# Editing a nanobody against a Dactylosporangium ricin B lectin domain

The target was a ricin B lectin domain-containing protein from Dactylosporangium.

Target sequence: MVNAQSGLTIAVAGGATGNGGLIVQTGGSGRAQQWRVEDVGAGCYQLANAHSGMAMDNPGGSTGNGTQMQQWSFAPGNINQTWCFYEAGGGLYSIRNRASGLLLAVRAGSSGEGDAVQQWAGDPAAPQPSQSWRLVPA

Starting nanobody, numbered sequentially rather than by an antibody scheme: QVQLVESGGGLVQAGGSLRLSCAASGSTSRFIEEGWYRQAPGKQRELVAAIDYKGRILYADSVKGRFTLSRDNAKNTVYLQMNSLKPEDTAVYYCNVFHKRAYWGQGTQVTVSS

In silico complex, binder last:
């Protein structure tokens, strides 16, 4: 997954393997930025980090804009860990958290290595570049 | 701008059935996703069933084969038919629709006695 604004991928900060490891954008390479997709149906998935085995997780099912995503122990069916993908045209996707309804995003204007991957309100059919992702094979 | 009116909850004996309704009113004719969630005391809210704009339906594993989600586009209403109810289905059931943002119903209590 490559962000349309920053050109960076999604990783667990510092290759952390524990609950609460923060999700950041990175230009680096390695297993900490690779995510296995677990299909849960209807265009929705759980995402498991290839390094830690943990799920991309919305902390506590937060509904707040700007909440940084974390990794957490994989829990099948957990809506905090369920991400729905919507085509936005041009090979781009918006990615909605099932618990919050908010889109996976980086902060507007963010392009920095290690900057937070967060959630933010948006239109799944017309996401801003900060809320748009290209899917890149691992 | 979207208002959701839920109905159909109540008390029922195990093995019984209930039908929940959620009528949407307001300025929208299309939702990205519509469905039902539930939350029991001390537990996280969980998805029960959802239908997306392509007509794909997703059920929680715990309700597959017992619950049926349906939609009446003319009435802007989604229904949840709940059959073979079990005590573990006891929860507050919330209607949810999504169009640019999430809208939630007020919740309706479903209580299944043994």
């Amino acid at each position: 997954m490559v962000n349309a604004q920053s050109g960076l991928t999604i990783a667990v900060a510092g290759g952390a393997t524990g609950n609460g490891g923060l999700i950041v954008q990175t230009g680096g390479s390695g297993r900490a930025q690779q995510w296995r997709v677990e299909d849960v149906g209807a265009g929705c998935y759980q995402l498991a980090n290839a390094h830690s085995g943990m799920a991309m997780d919305n902390p506590g099912g937060s509904t707040g804009n700007g909440t940084q995503m974390q990794q957490w122990s994989f829990a099948p069916g957990n809506i905090n860990q369920t991400w729905c993908f919507y085509e936005a045209g041009g090979g781009l996707y918006s990615i909605r958290n099932r618990a919050s309804g908010l889109l996976l995003a980086v902060r507007a204007g963010s392009s920095g290595e290690g900057d937070a991957v967060q959630q933010w309100a948006g239109d799944p059919a017309a996401p801003q570049p900060s809320q748009s992702w290209r899917l890149v094979p691992a | 701008q979207v208002q959701l009116v839920e109905s159909g909850g109540g008390l029922v004996q195990a093995g019984g059935s209930l039908r929940l309704s959620c009528a949407a009113s307001g300025s929208t004719s299309r939702f990205i996703e519509e469905g039902w969630y539930r939350q029991a005391p001390g537990k996280q809210r969980e998805l029960v069933a959802a239908i997306d704009y392509k007509g794909r339906i997703l059920y929680a594993d715990s309700v597959k084969g017992r619950f049926t989600l349906s939609r009446d586009n003319a009435k802007n209403t989604v229904y949840l038919q709940m059959n073979s109810l079990k005590p573990e289905d006891t929860a507050v059931y919330y209607c949810n629709v999504f169009h640019k943002r999430a809208y939630w119903g007020q919740g309706t209590q479903v209580t299944v006695s043994s």

Every structure and every gain or loss in binding described here was computed, not measured.

## Variant 1: Arg56 to Leu

Arg56, in the binder's CDR2 loop, rested against target Ala42. After its edit to Leu, the binder was predicted to bind more loosely. The variant could not be placed reliably on the target, so its contacts were unknown. Leucine may have lacked the reach or charge that suited arginine to this spot, and Arg56 was kept.

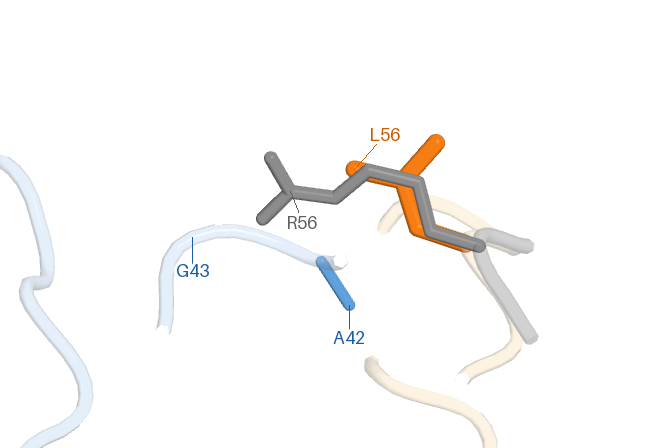
Binder Arg56 (gray) to Leu (orange), with target Ala42 and Gly43 in blue. Dashes in these pictures mark polar contacts in a single prediction; some don't hold up in repeat predictions, and the text doesn't count them.

## Variant 2: Leu58 to Phe

Leu58 in CDR2, which lay against target Gly41, was changed to Phe. The prediction flagged this variant as probably a looser binder than the parent sequence. No dependable binding pose emerged. Packing against glycine means lying close to the target's backbone, where a rigid ring may have been harder to fit than leucine. The edit was dropped.

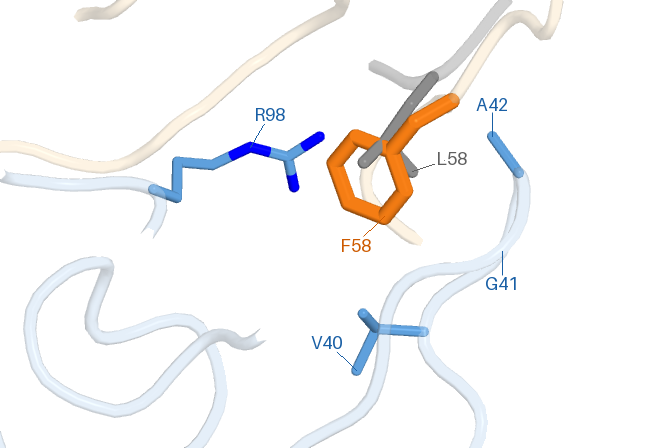
Binder Leu58 to Phe, with target Val40, Gly41, Ala42 and Arg98.

## Variant 3: Arg56 to Trp

Binder Arg56, the neighbour of target Ala42, was replaced with Trp. Under this edit, the interface was expected to become weaker, and the model did not settle on a clear complex. Since both leucine and tryptophan fell short, hydrophobic surface seemed a poor substitute for a flexible, charged side chain here. Arg56 stayed.

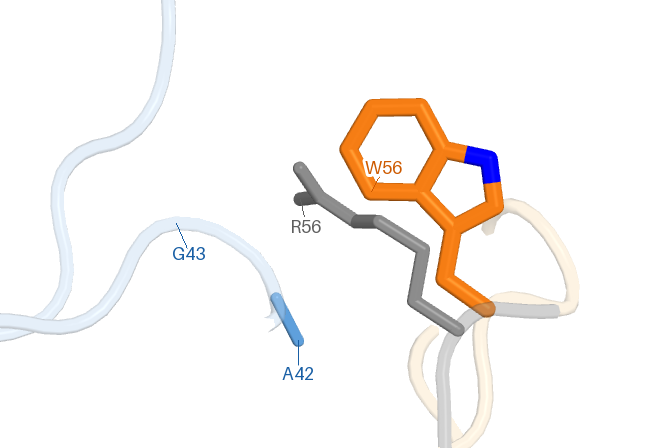
Binder Arg56 to Trp, with target Ala42 and Gly43.

## Variant 4: Ile32 to Asn

Ile32 in CDR1 packed against target Tyr86 and was changed to Asn. Predicted binding by this variant trailed that of the parent sequence. Its placement was too uncertain to assign contacts, but a polar amide was plausibly a poorer partner for the tyrosine ring than a hydrocarbon side chain. The edit was not kept.

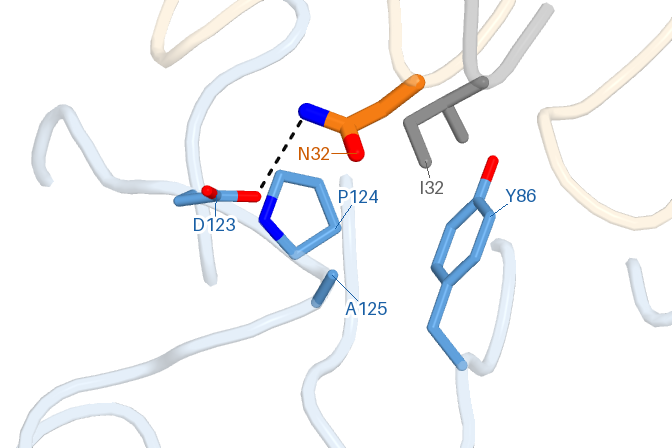
Binder Ile32 to Asn, with target Tyr86, Asp123, Pro124 and Ala125.

## Variant 5: Asp52 to Trp

Asp52 in CDR2 only grazed target Ala42. After its edit to Trp, the binder was predicted to hold the target less tightly. No trustworthy pose was found, possibly because the large indole needed more room than there was beside the target's Ala42 loop. The parent sequence was unchanged.

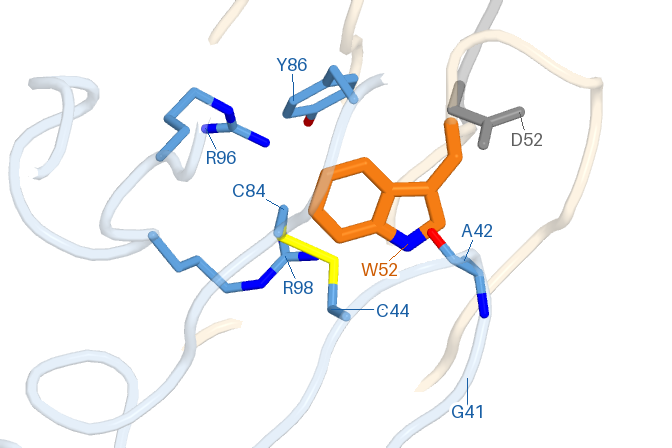
Binder Asp52 to Trp, overlaid on the parent's pose, with target residues including Ala42, Tyr86, Arg96 and Arg98.

## Variant 6: Glu33 to Arg

Glu33 in CDR1, which formed salt bridges with target Arg96 and Arg98, was changed to Arg. The calculation flagged the edit as probably loosening binding relative to the parent sequence, and it left the bound arrangement unresolved. Reversing the charge removed the acidic partner of both target arginines and presumably replaced attraction with repulsion. Glu33 was retained.

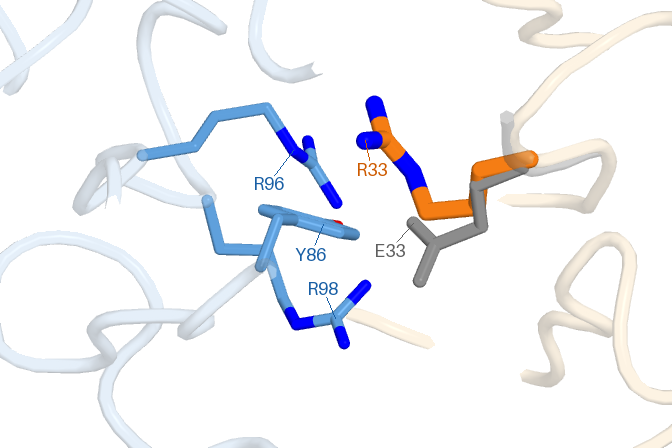
Binder Glu33 to Arg, overlaid on the parent's pose, with target Tyr86, Arg96 and Arg98.

## Variant 7: Asp52 to Ile

Binder Asp52, with its marginal contact to target Ala42, was replaced with Ile. Under this edit, the modelled interface became weaker, and no new contacts could be read with confidence. Isoleucine is much smaller than tryptophan, so bulk alone seemed an incomplete explanation at this position. Its branched shape or lack of polarity may also have mattered. The edit was set aside.

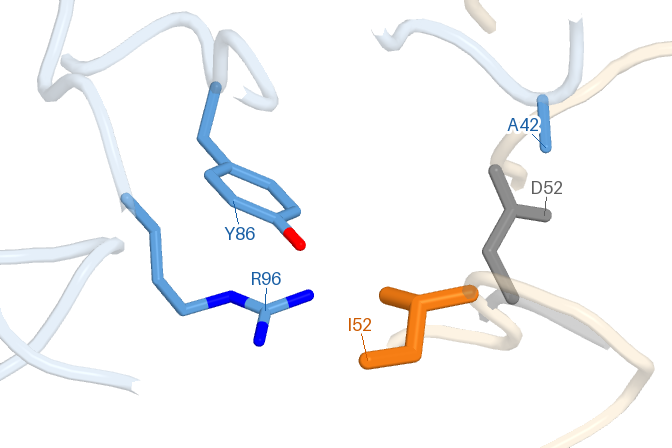
Binder Asp52 to Ile, with target Ala42, Tyr86 and Arg96.

## Variant 8: Asp52 to Asn

Binder Asp52, still just brushing target Ala42, was changed to Asn. Predicted binding by this variant surpassed that of the parent sequence.

Asn52 packed against target Ala42 and formed a hydrogen bond to its backbone. Asparagine is nearly the same size as aspartate, but it is neutral and can donate a hydrogen bond, which a charged carboxylate cannot. That probably let it engage the backbone without crowding the loop. This variant became the parent sequence.

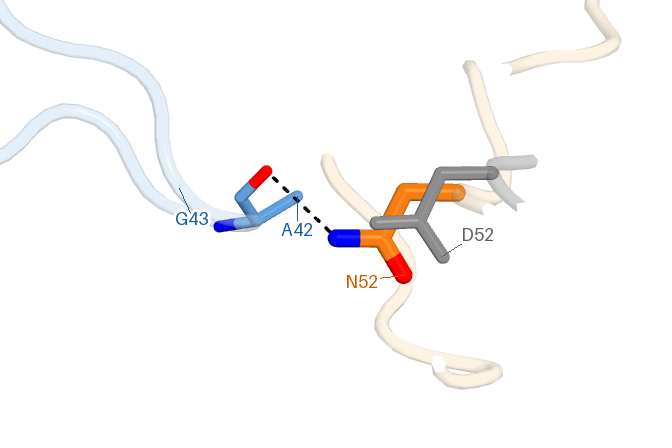
Binder Asp52 to Asn, with target Ala42 and Gly43.

## Variant 9: Phe98 to Tyr

Phe98 in CDR3 nestled against target Arg96, Gly101 and Pro124. After its edit to Tyr, the binder was predicted to bind far more loosely than the Asn52 parent. The variant had no well-defined position on the target. The only addition was a hydroxyl, which suggested that the ring's tip had little spare room or no hydrogen-bonding partner. Phe98 was kept.

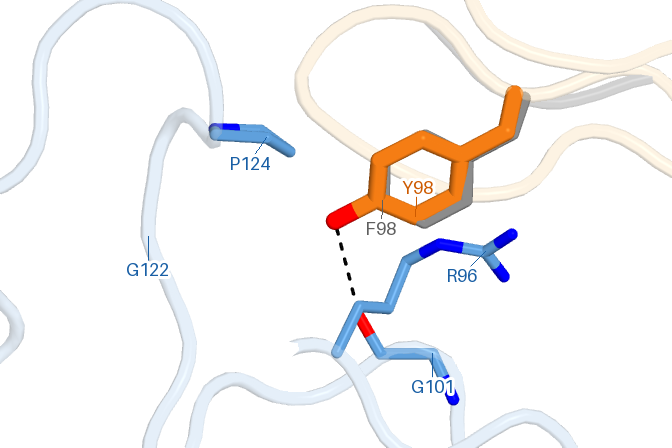
Binder Phe98 to Tyr, with target Arg96, Gly101, Gly122 and Pro124.

## Variant 10: Tyr53 to Phe

Tyr53 in CDR2 leaned on target Tyr86 and was changed to Phe. The prediction flagged this variant as probably a much looser binder than the parent sequence, with no reliable pose. The ring was preserved, so the hydroxyl appeared to matter, although the parent's packing contact did not explain why. The edit was discarded.

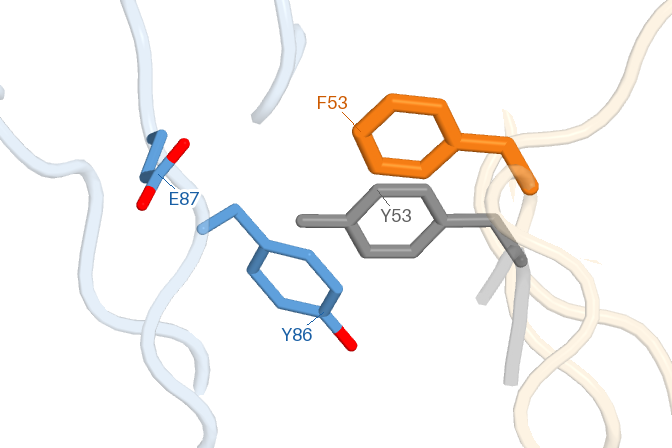
Binder Tyr53 to Phe, with target Tyr86 and Glu87.

## Variant 11: Tyr53 to Trp

Binder Tyr53, the packing partner of target Tyr86, was next replaced with Trp. Under this edit, the interface was expected to become far weaker, and the geometry of the complex was uncertain. Neither alternative aromatic residue stood in for tyrosine, suggesting that this site favored its particular combination of ring size and polar tip. Tyr53 remained.

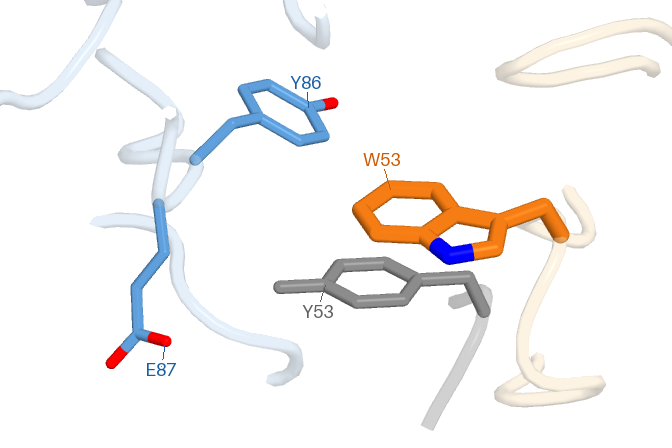
Binder Tyr53 to Trp, with target Tyr86 and Glu87.

## Variant 12: Leu58 to Arg

Binder Leu58, which in the current parent only skimmed target Val40, Gly41, Ala42 and Arg98, was changed to Arg. Computed binding by this variant trailed far behind that of the parent sequence. No convincing complex was obtained. A positive charge near target Arg98 may have been unfavorable, and, taken with the Phe result, the site may have had little tolerance for side chains larger than leucine. Leu58 was retained.

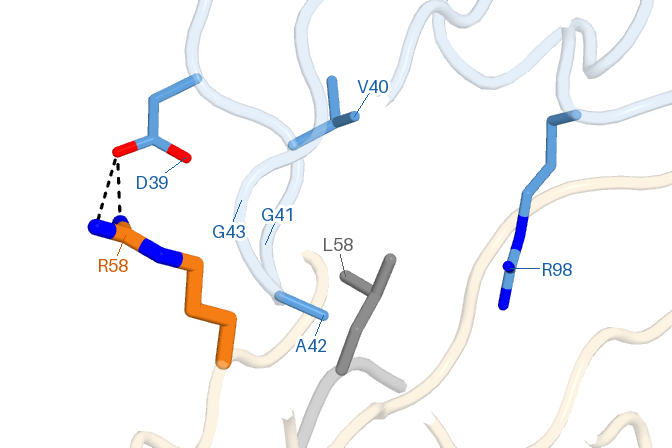
Binder Leu58 to Arg, with target Asp39 through Gly43 and Arg98.

## Variant 13: Ile32 to Leu

Binder Ile32, now in contact with both Tyr86 and Pro124 of the target, was changed to Leu. After this edit, the binder was predicted to bind more tightly.

Leu32 touched the same two target residues, while elsewhere a salt bridge between binder Lys54 and target Glu87 was lost. The contacts therefore did not explain the gain. One possibility was that moving the side chain's branch point improved the fit while preserving the hydrophobic character that Asn had removed. Leu32 joined Asn52 in the parent sequence.

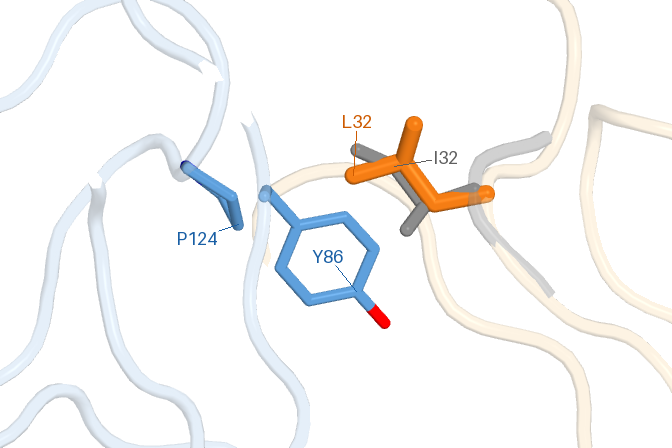
Binder Ile32 to Leu, with target Tyr86 and Pro124.

## Variant 14: Asn52 to Phe

Binder Asn52, which sat against target Ala42 and hydrogen-bonded to its backbone, was replaced with Phe. The calculation flagged binding as probably far looser than for the parent sequence, and the variant could not be positioned with any certainty. A phenyl ring could not supply that hydrogen bond. As with Trp and Ile, a larger hydrophobic side chain seemed ill suited to this stretch of target backbone. Asn52 stayed.

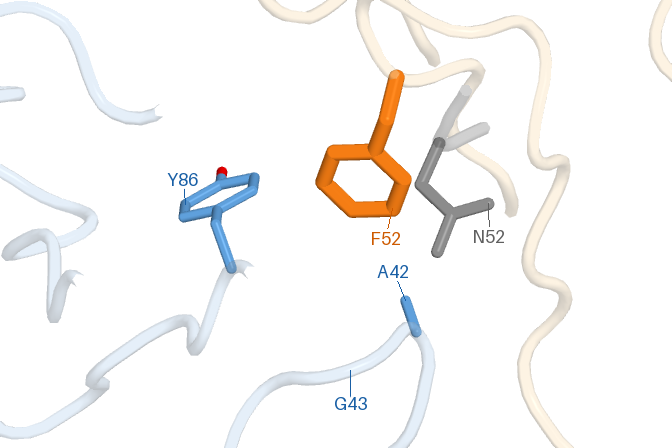
Binder Asn52 to Phe, with target Ala42, Gly43 and Tyr86.

## Variant 15: Phe98 to Leu

Binder Phe98, seated among target Arg96, Gly101 and Pro124, was changed to Leu. Under this edit, the interface was predicted to become much weaker, and no clear binding mode emerged. Leucine was still hydrophobic but lacked the flat aromatic face that often packs well against arginine and proline. Together with the Tyr result, this suggested a site closely matched to an unsubstituted phenyl ring. The edit was dropped.

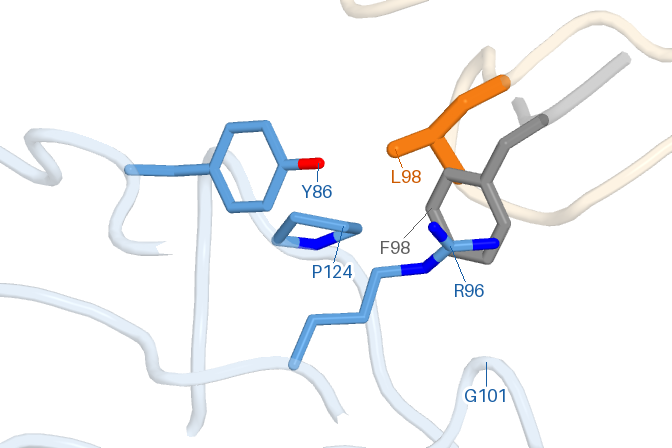
Binder Phe98 to Leu, with target Tyr86, Arg96, Gly101 and Pro124.

## Variant 16: Ala102 to Asn

Ala102 in CDR3 had no consistent contact with the target and was changed to Asn. Predicted binding by this variant surpassed that of the parent sequence.

Asn102 made glancing contacts with target Arg96, Arg98, Ala99, Ser100 and Gly101, and elsewhere binder Leu58 regained its packing against target Gly41. The longer polar side chain may have extended the edge of the interface or subtly adjusted how the binder sat, though such light contacts left the cause uncertain. The edit was carried forward.

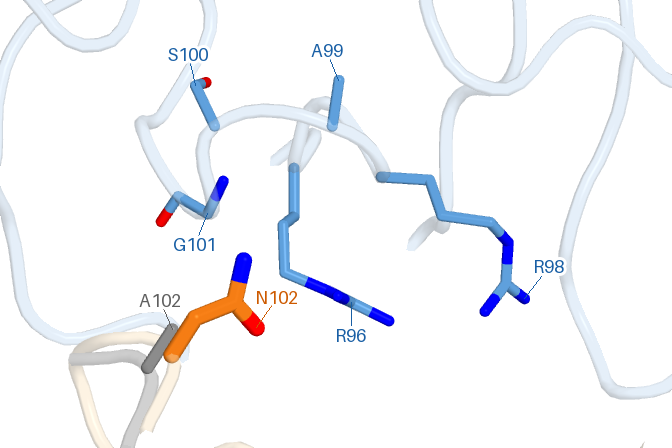
Binder Ala102 to Asn, with target Arg96, Arg98, Ala99, Ser100 and Gly101.

## The final design: Ile32 to Leu, Asp52 to Asn and Ala102 to Asn

The best design overall combined these three edits. It was predicted to bind far better than the starting nanobody, and its interface was modelled with confidence.

Final sequence: QVQLVESGGGLVQAGGSLRLSCAASGSTSRFLEEGWYRQAPGKQRELVAAINYKGRILYADSVKGRFTLSRDNAKNTVYLQMNSLKPEDTAVYYCNVFHKRNYWGQGTQVTVSS

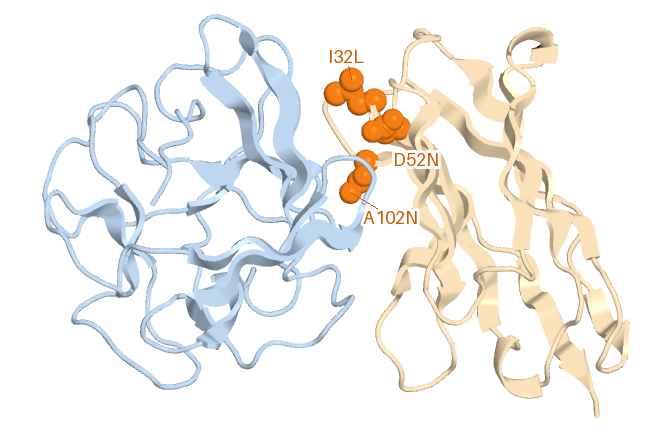
The whole final complex, with the target in pale blue, the binder in pale orange and the side chains of binder Leu32, Asn52 and Asn102 as orange spheres.

## What the predictions favored against this target

Around target Arg96 and Arg98, the predictions favored an acidic partner backed by close packing. Binder Glu33 formed salt bridges with both arginines, and binder Phe98 set its ring against target Arg96, Gly101 and Pro124. At target Tyr86, they favored an aliphatic side chain at binder position 32, with Leu ahead of Ile, together with tyrosine at position 53.

Along target Gly41 and Ala42, the preferred residue at binder position 52 was a small, neutral amide able to hydrogen-bond to the backbone, supported by binder Arg56 and Leu58. At the edge of the interface, Asn was preferred to Ala at binder position 102.

Other contacts in the final model were never tested by an edit. In the binder's framework, Tyr37 packed against target Ile79 and Arg98 and hydrogen-bonded to the latter, Leu47 also lay against target Arg98, and Gln44 hydrogen-bonded to target Asn78 and Asn80. In CDR3, Lys100 formed a salt bridge with target Asp123.

On the binder, the predictions disfavored a positive charge at position 33, a polar amide at 32, hydrophobic replacements at 52 or 56, and larger side chains at 58. Even conservative replacements of Tyr53 or Phe98 carried large predicted penalties. Overall, they favored keeping those two rings and Glu33 intact while making modest changes of shape and polarity around them.